# Substitutions in a nanobody against an AraC family transcriptional regulator

The target was an AraC family transcriptional regulator from Lachnospiraceae, possibly a single domain of it.

Target sequence: MIGWNEGVTNAISYIEENLDKELDIKDIADKAYVSAFYFQKIFHVLCEFTVGEYIRNRRLTLAAEKLASTDARVIDVALKYGYDAPDSFGRGF

Starting nanobody (VHH), numbered sequentially: QVQLQESGGGLVQAGGSLRLSCAASGSIISKNLVTWYRQAPGKQREWVATMLKSGVIAYASSVEGRFTLSRDNAKNTVYLQMNSLKPEDTAVYYCNLFAKRGFYWGQGTQVTVSS

Folding the sequences together gives this model.
Amino acid sequence: MIGWNEGVTNAISYIEENLDKELDIKDIADKAYVSAFYFQKIFHVLCEFTVGEYIRNRRLTLAAEKLASTDARVIDVALKYGYDAPDSFGRGF
Amino acid sequence: QVQLQESGGGLVQAGGSLRLSCAASGSIISKNLVTWYRQAPGKQREWVATMLKSGVIAYASSVEGRFTLSRDNAKNTVYLQMNSLKPEDTAVYYCNLFAKRGFYWGQGTQVTVSS
């Protein structure tokens, strides 16, 4: 009786609560009670973003707020939120 | 260019209600994810609620049961109905739109809940 919508809302809540930590697609999909493969397909259909795109854009927002409110270095914030290189992070601003 | 404007903030007593609005330029509210965030002084921006393109809504546990997200596609506006307000709900509330080309933010609207 749990609808697909409820599963997606559980997954979004989990992502939002763990953005500053490692996020594994398997753990995210478990919140929706489906396989990682199936979850990624359904998430893309409902949101027109991949799960990865969603997470990346959310992390970019948090990183931008951190930089605007503190004297943190770009490299330190980029590494905290899982960016591969400062160049990728810098372009997101 | 997408422009978002929040409104409806103000000063309210604990237990009271407010309705926030997020109006967008163009007919984009129904075509994208719309999220409310809030930021209290000295804290990071906190997720409040997201409306998916389908109309499905996810709420943060701290507001579930008290806040209700809705949209009016004809007015290209999303509403956040906030009931049973508490002092810890005091924050600047921001509307965000997830579009394929990026995130769009409004300027924020202040909500202050006095005890």
């Amino acid at each position: 009786m749990i609808g697909w919508n409820e599963g997606v809302t559980n997954a979004i809540s989990y992502i939002e609560e763990n953005l500053d930590k490692e996020l594994d697609i398997k753990d995210i999909a478990d919140k929706a009670y489906v396989s990682a493969f199936y979850f990624q397909k359904i998430f893309h259909v409902l949101c027109e973003f991949t799960v990865g795109e969603y997470i990346r854009n959310r992390r970019l927002t948090l990183a931008a707020e951190k930089l605007a409110s503190t004297d943190a270095r770009v490299i330190d914030v980029a590494l905290k939120y899982g960016y591969d290189a400062p160049d990728s992070f810098g372009r997101g601003f | 260019q997408v422009q978002l404007q929040e409104s409806g903030g103000g000063l309210v007593q604990a237990g009271g209600s407010l309705r926030l609005s997020c109006a967008a330029s163009g007919s984009i509210i129904s075509k994208n994810l719309v999220t409310w965030y809030r930021q209290a002084p000295g804290k990071q921006r906190e997720w409040v609620a997201t409306m998916l393109k389908s109309g499905v809504i996810a709420y943060a546990s701290s507001v579930e049961g008290r806040f209700t997200l809705s949209r009016d596609n004809a007015k290209n506006t999303v509403y956040l109905q906030m009931n049973s307000l508490k002092p810890e709900d005091t924050a600047v509330y921001y509307c965000n739109l997830f579009a394929k080309r990026g995130f769009y933010w409004g300027q924020g609207t202040q909500v202050t809940v006095s005890s």

All structures and binding effects described here were predicted by computation, not measured in the laboratory.

Design 1. The L33T variant of the binder was assessed, and its predicted binding was weaker than that of the parent sequence (the best design so far, here the starting nanobody). L33 in CDR1 had rested against target F49, whereas the variant could not be placed reliably on the target. A small, polar threonine probably suited this aromatic neighbor poorly, and the substitution was discarded.

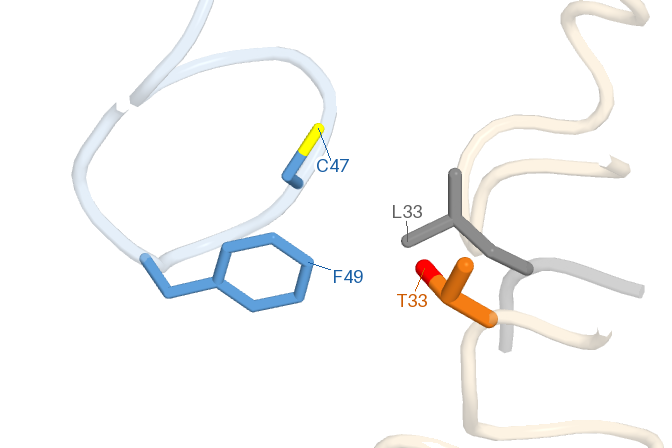
L33T near target C47 and F49, with the old side chain in gray, the new one in orange and target residues in blue. Dashes in these pictures mark polar contacts in a single prediction; the text counts only contacts that most of the models share.

Design 2. With L33M, the modelled complex remained about as stable as before. Methionine, which is also hydrophobic, kept the contact with target F49 and reached Y54. Elsewhere, the backbone of binder I57 gained a hydrogen bond to target T9, while binder F98 lost contact with target R58. These changes may have offset each other, and L33 was kept.

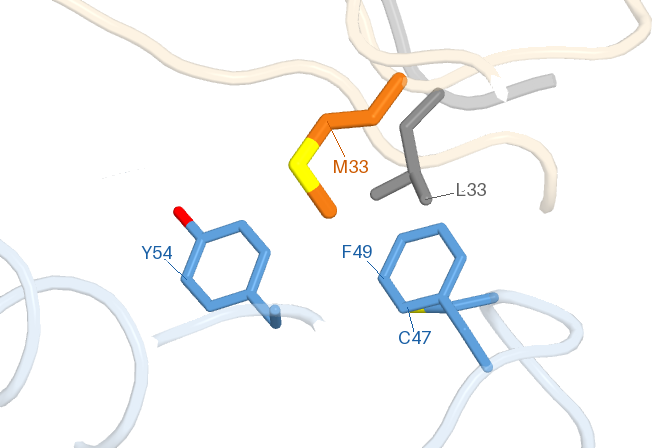
L33M with target C47, F49 and Y54.

Design 3. L52R and A58L in CDR2, with F103Q in CDR3, were predicted to have a neutral influence on binding. The nanobody adopted a different pose. R52 exchanged leucine's contacts with target I12 and C47 for contact with L46, a hydrogen bond to the V45 backbone and a salt bridge with E48. Position 58 left target T9 and I12 and only grazed L46, while position 103 moved from the edge of target N57 and T61 onto I12. The parent sequence was retained.

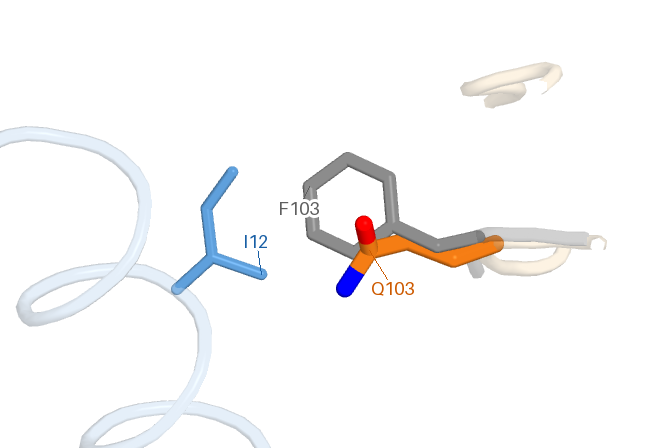
F103Q with target I12, the old binder superposed on the new pose.

Design 4. For I57L, predicted binding was essentially unchanged from the parent sequence. Both isomers only brushed target T9, suggesting that side-chain branching mattered little at this CDR2 position. The substitution was not adopted.

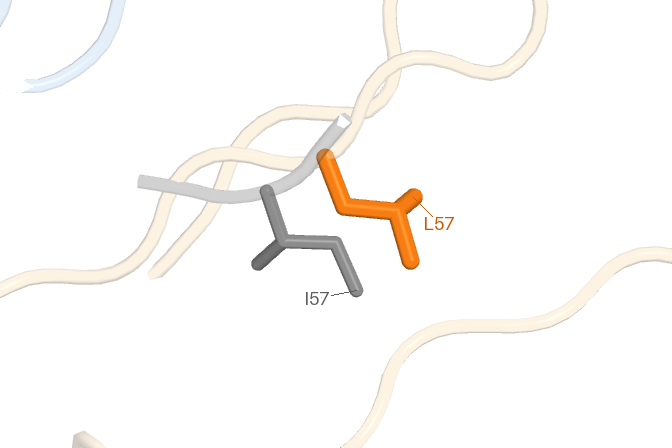
I57L, with no target residue close enough to be drawn.

Design 5. The variant carrying F98L, R101G and F103H in CDR3 had predicted binding on par with the parent sequence. L98 contacted target F49 and N57, where phenylalanine had contacted N57 and R58. H103 settled against target N57 and hydrogen-bonded to its backbone, while position 101 made no lasting contact in either form. Binder Q39 also gained a hydrogen bond to target E65. The added polar contacts brought no net benefit, and the set was dropped.

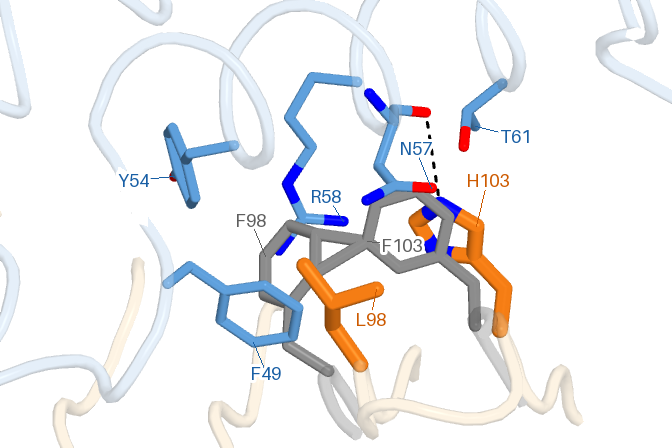
F103H and F98L with target F49, Y54, N57, R58 and T61.

Design 6. With K53N in CDR2, the modelled complex held much as before. The lysine's salt bridge with target E48 gave way to an asparagine contact with C47, and binder F98 lost contact with target R58. The salt bridge thus appeared dispensable, as solvent-exposed ion pairs often are. The parent sequence was unchanged.

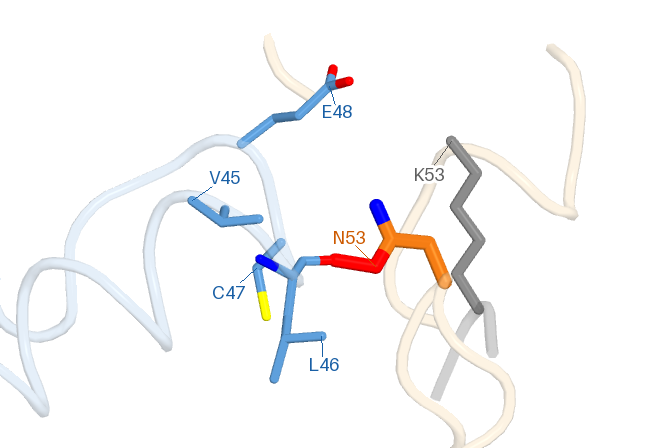
K53N with target V45, L46, C47 and E48.

Design 7. L33S and V56G together were predicted to disfavor binding. L33 had lain against target F49, and V56 in CDR2 against target N5, but the variant had no reliable pose. Both substitutions removed nonpolar surface. The result resembled that of L33T, although V56G may have contributed, and neither was kept.

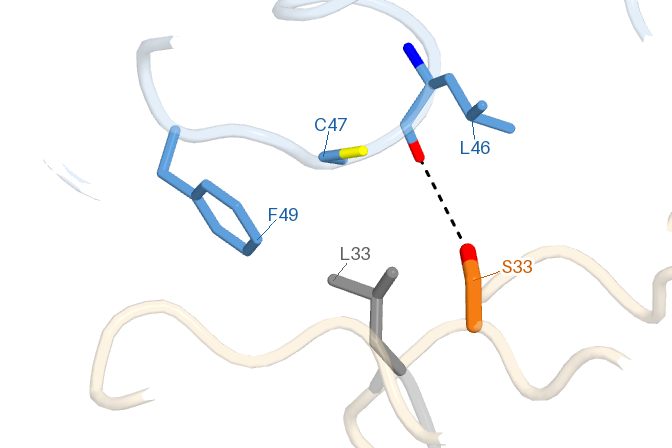
L33S with target L46, C47 and F49.

Design 8. For L52I, Y59R and F103L, predicted binding stayed level with the parent sequence. I52 kept target C47 but traded I12 for L46. In CDR2, the R59 backbone hydrogen-bonded to target S13, which tyrosine had only grazed, and L103 came to rest on target L60. The hydrophobic contacts seemed to be redistributed without advantage, and the set was not adopted.

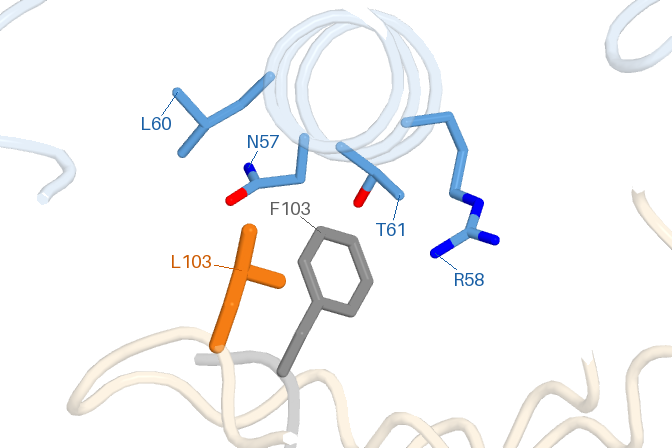
F103L with target N57, R58, L60 and T61.

Design 9. The variant combining L33A, K53R and F98W had weaker predicted binding than the parent sequence and was rejected. The original residues had engaged target F49, E48 and the N57/R58 pair, respectively, and no dependable pose was found without them. Alanine may have left F49 uncovered, or tryptophan may have crowded the interface, but the effects could not be separated.

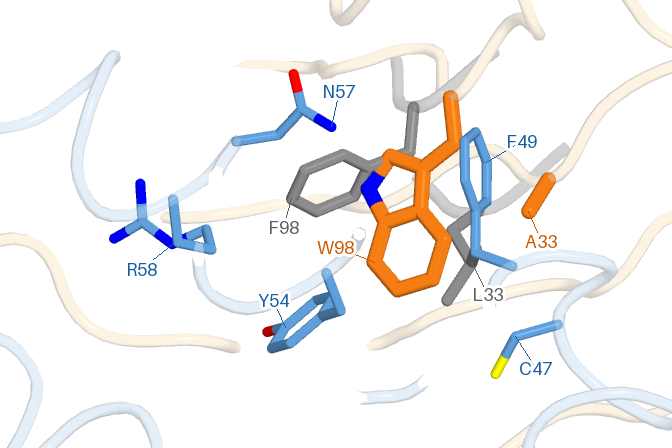
F98W and L33A with target C47, F49, Y54, N57 and R58.

Design 10. Owing to Y59S and F98L together, the modelled complex strengthened greatly, and this design became the parent sequence. The S59 backbone hydrogen-bonded to target S13, and L98 shifted from target R58 to F49 while keeping N57. Binder T35 and N96 gained hydrogen bonds to target R58, binder Y37 stopped packing against it, and binder W47 reached target E17. The smaller leucine may have made room for polar partners around the arginine. However, F98L had brought no gain in the combination of design 5, so neither substitution could be credited alone.

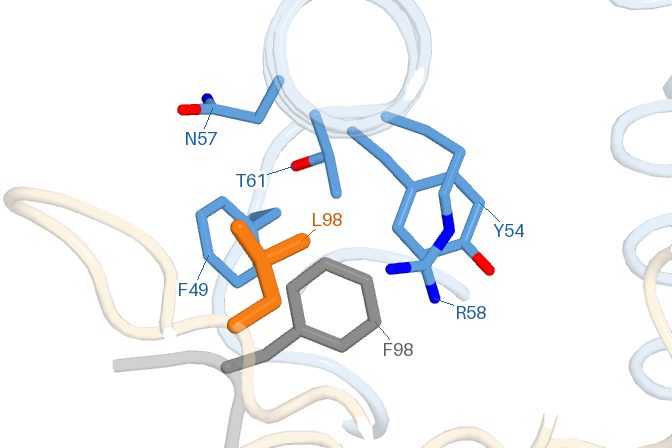
F98L with target F49, Y54, N57, R58 and T61.

Design 11. N96F in CDR3 was predicted to disfavor binding strongly. Asparagine had hydrogen-bonded to target R58, and the variant could not be positioned with confidence. A bulky ring without a hydrogen-bond acceptor probably could not replace that interaction, and N96 was retained.

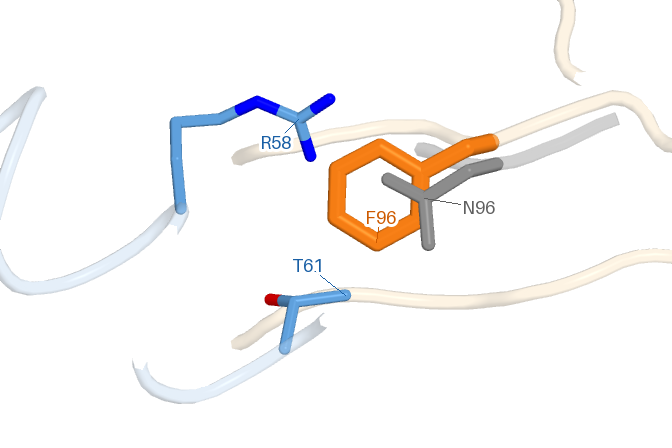
N96F with target R58 and T61.

Design 12. For L33V, predicted binding improved relative to the parent sequence, and the substitution was carried forward. Leucine had by then contacted target F49 and Y54, whereas valine contacted only Y54. Binder T35 now packed against target R58, binder T50 hydrogen-bonded to target E16, and binder L52 reached target L46, although binder V56 lost target N5. The shorter side chain may have allowed closer seating. Valine resembles threonine in shape, so the contrast with design 1 suggested a need for nonpolar character, though the parent sequences differed.

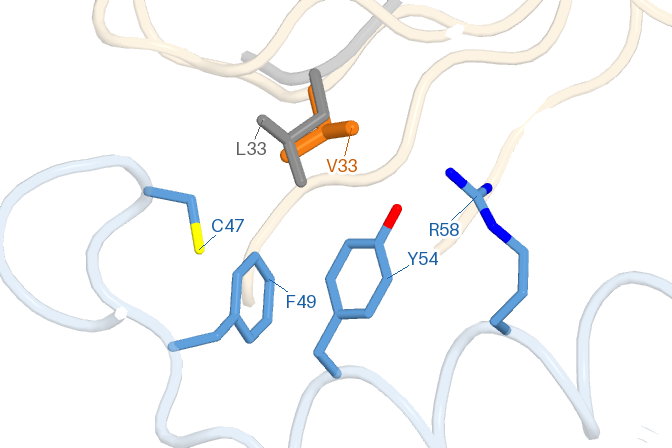
L33V with target C47, F49, Y54 and R58.

Design 13. The variant with L52I and V56I was predicted to bind about as well as the parent sequence. I52 preserved the contacts with target I12, L46 and C47, and the larger I56 added target N5 and V8 to L46. Binder V33 regained target F49, and a backbone hydrogen bond from binder I57 to target T9 replaced that from binder S59 to target S13. The extra packing gave no evident advantage, and the pair was dropped.

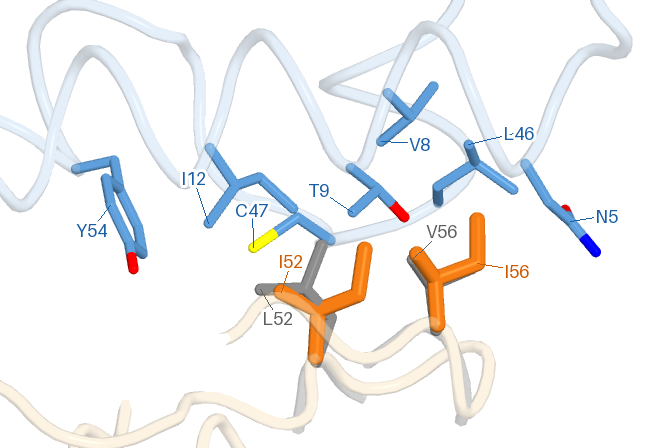
L52I and V56I with target N5, V8, T9, I12, L46, C47 and Y54.

Design 14. Owing to T35S, I57L and N96A, the modelled complex weakened greatly, and the set was rejected. Positions 35 (CDR1) and 96 both lost their hydrogen bonds to target R58, while position 57 still only brushed target T9. The pose shifted: binder V33 moved from target Y54 to C47, binder Y37 left target L62 for Y54 and R58, and binder Q44 lost its hydrogen bond to target K80. As I57L had been neutral earlier, loss of the arginine's partners was the likelier cause.

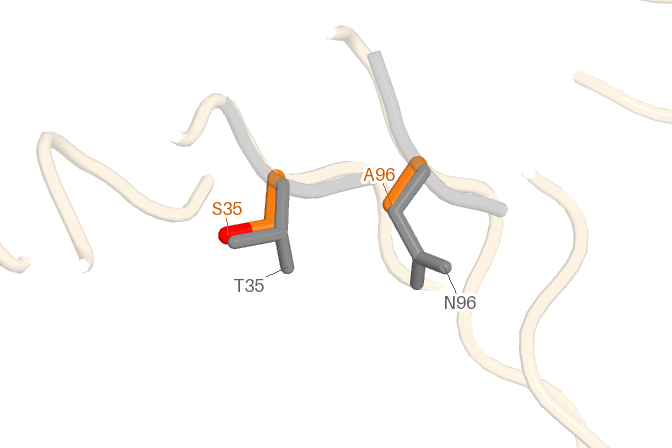
T35S and N96A, the old binder superposed on the new pose, with no target residue close enough to be drawn.

Design 15. A99S and F103G in CDR3 were predicted to have little influence on binding. Position 99 remained at the margin of target F49. F103 had covered target L60, T61 and A64, whereas glycine scarcely reached T61, suggesting that the ring contributed little overall. The parent sequence was retained.

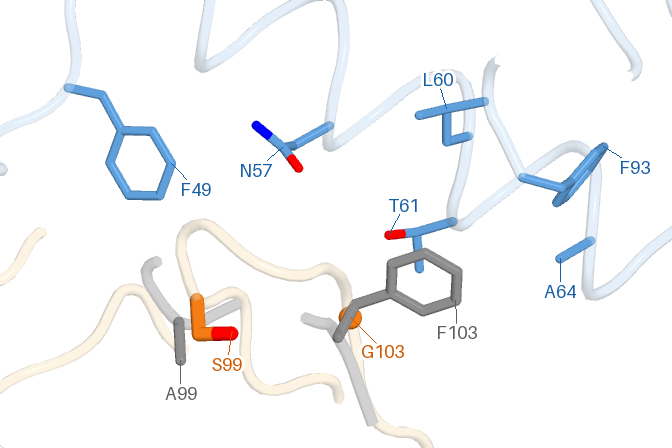
F103G and A99S with target F49, N57, L60, T61, A64 and F93.

Design 16. For L52I alone, predicted binding again matched the parent sequence. Both isomers fitted against target I12, L46 and C47. The changes at binder V33, I57 and S59 seen in design 13 recurred, and binder T35 stopped packing against target R58. This hydrophobic patch apparently accepted either shape, and L52 was kept.

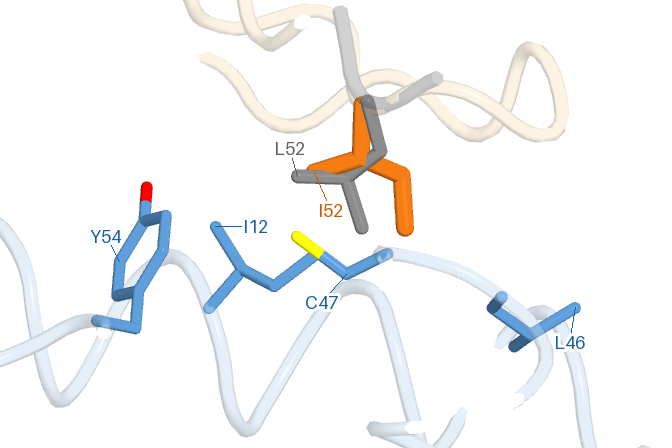
L52I with target I12, L46, C47 and Y54.

Design 17. The variant carrying K53S, I57V and F103S had stronger predicted binding than the parent sequence and replaced it. S53 exchanged the salt bridge with target E48 for a hydrogen bond to the L46 backbone. S103 gave up target L60 and A64 but stayed against T61 and hydrogen-bonded to it. V57 remained peripheral to target T9, and binder V33 regained target F49. Short hydroxyl side chains may have suited these nearby polar groups, but no substitution was tested alone.

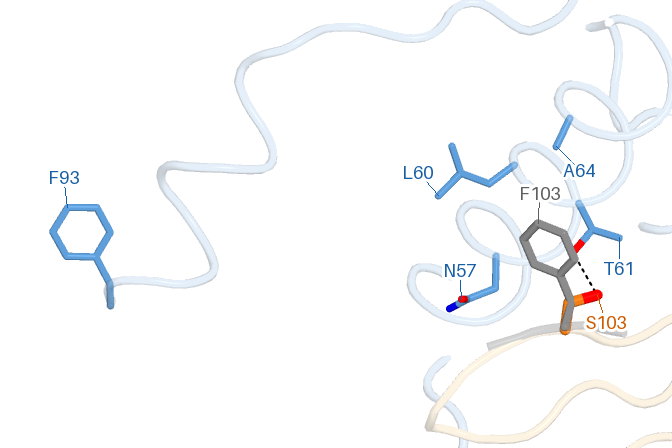
F103S with target N57, L60, T61, A64 and F93.

Design 18. With S59D, the modelled complex stayed about as stable as before. S59 had only light contact with target S13 in this parent sequence, and D59 formed a backbone hydrogen bond to it. Such a bond needs no particular side chain, and the added charge offered no apparent benefit, so S59 was kept.

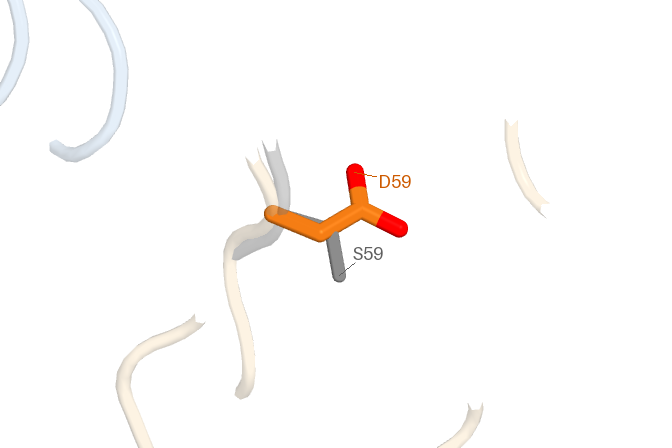
S59D, with no target residue close enough to be drawn.

Design 19. A58N and N96Q were predicted to disfavor binding strongly and were rejected. Binder A58 had nestled against target T9 and I12, and N96 had hydrogen-bonded to target R58, but the variant had no reliable pose. Asparagine may have been too large and polar at position 58, or glutamine too long at 96, or both.

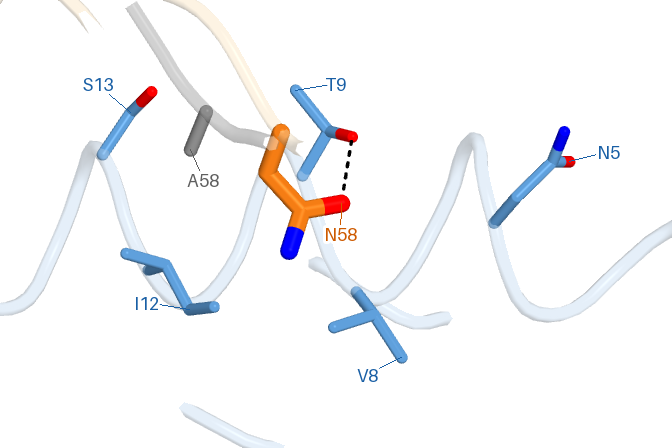
A58N with target N5, V8, T9, I12 and S13.

Design 17 was the best overall, carrying L33V, K53S, I57V, Y59S, F98L and F103S. Its interface was modelled with confidence, and its predicted binding was far stronger than that of the starting nanobody.

Final sequence: QVQLQESGGGLVQAGGSLRLSCAASGSIISKNVVTWYRQAPGKQREWVATMLSSGVVASASSVEGRFTLSRDNAKNTVYLQMNSLKPEDTAVYYCNLLAKRGSYWGQGTQVTVSS

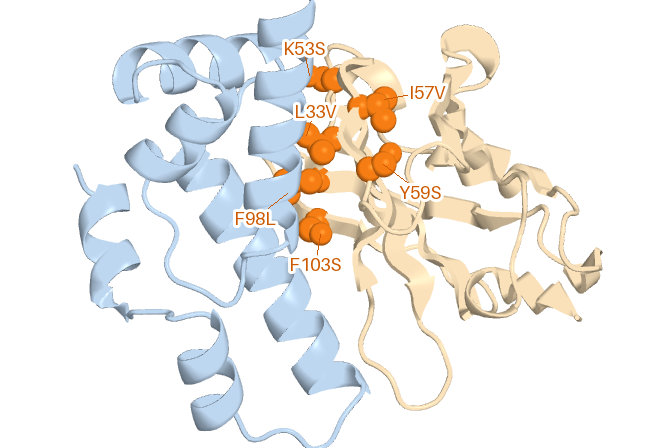
The final complex, with the target in pale blue, the binder in pale orange and side chains that differ from the start as orange spheres.

The predictions favored a binder that surrounded target R58 with hydrogen-bonding side chains, here T35, Y37 and N96. They also favored aliphatic residues on the adjoining hydrophobic surface: V33 and L98 against target F49 and Y54, and leucine or isoleucine at 52 against target I12, L46 and C47. Binder A58 fitted against target T9 and I12, and serines at 53 and 103, introduced together, bonded to the target L46 backbone and T61.

Unvaried residues completed the modelled interface. Binder W47 lay on target S13, E16 and E17, and binder W105 on target T61, L62 and E65. Binder R45 and K100 formed salt bridges with target E65 and E53, respectively. Positions 57 and 59 appeared tolerant.

The predictions argued against replacing N96, since every design that did so fared far worse, and against polar or very small residues at 33. Added bulk or extra contacts did not by themselves improve predicted binding.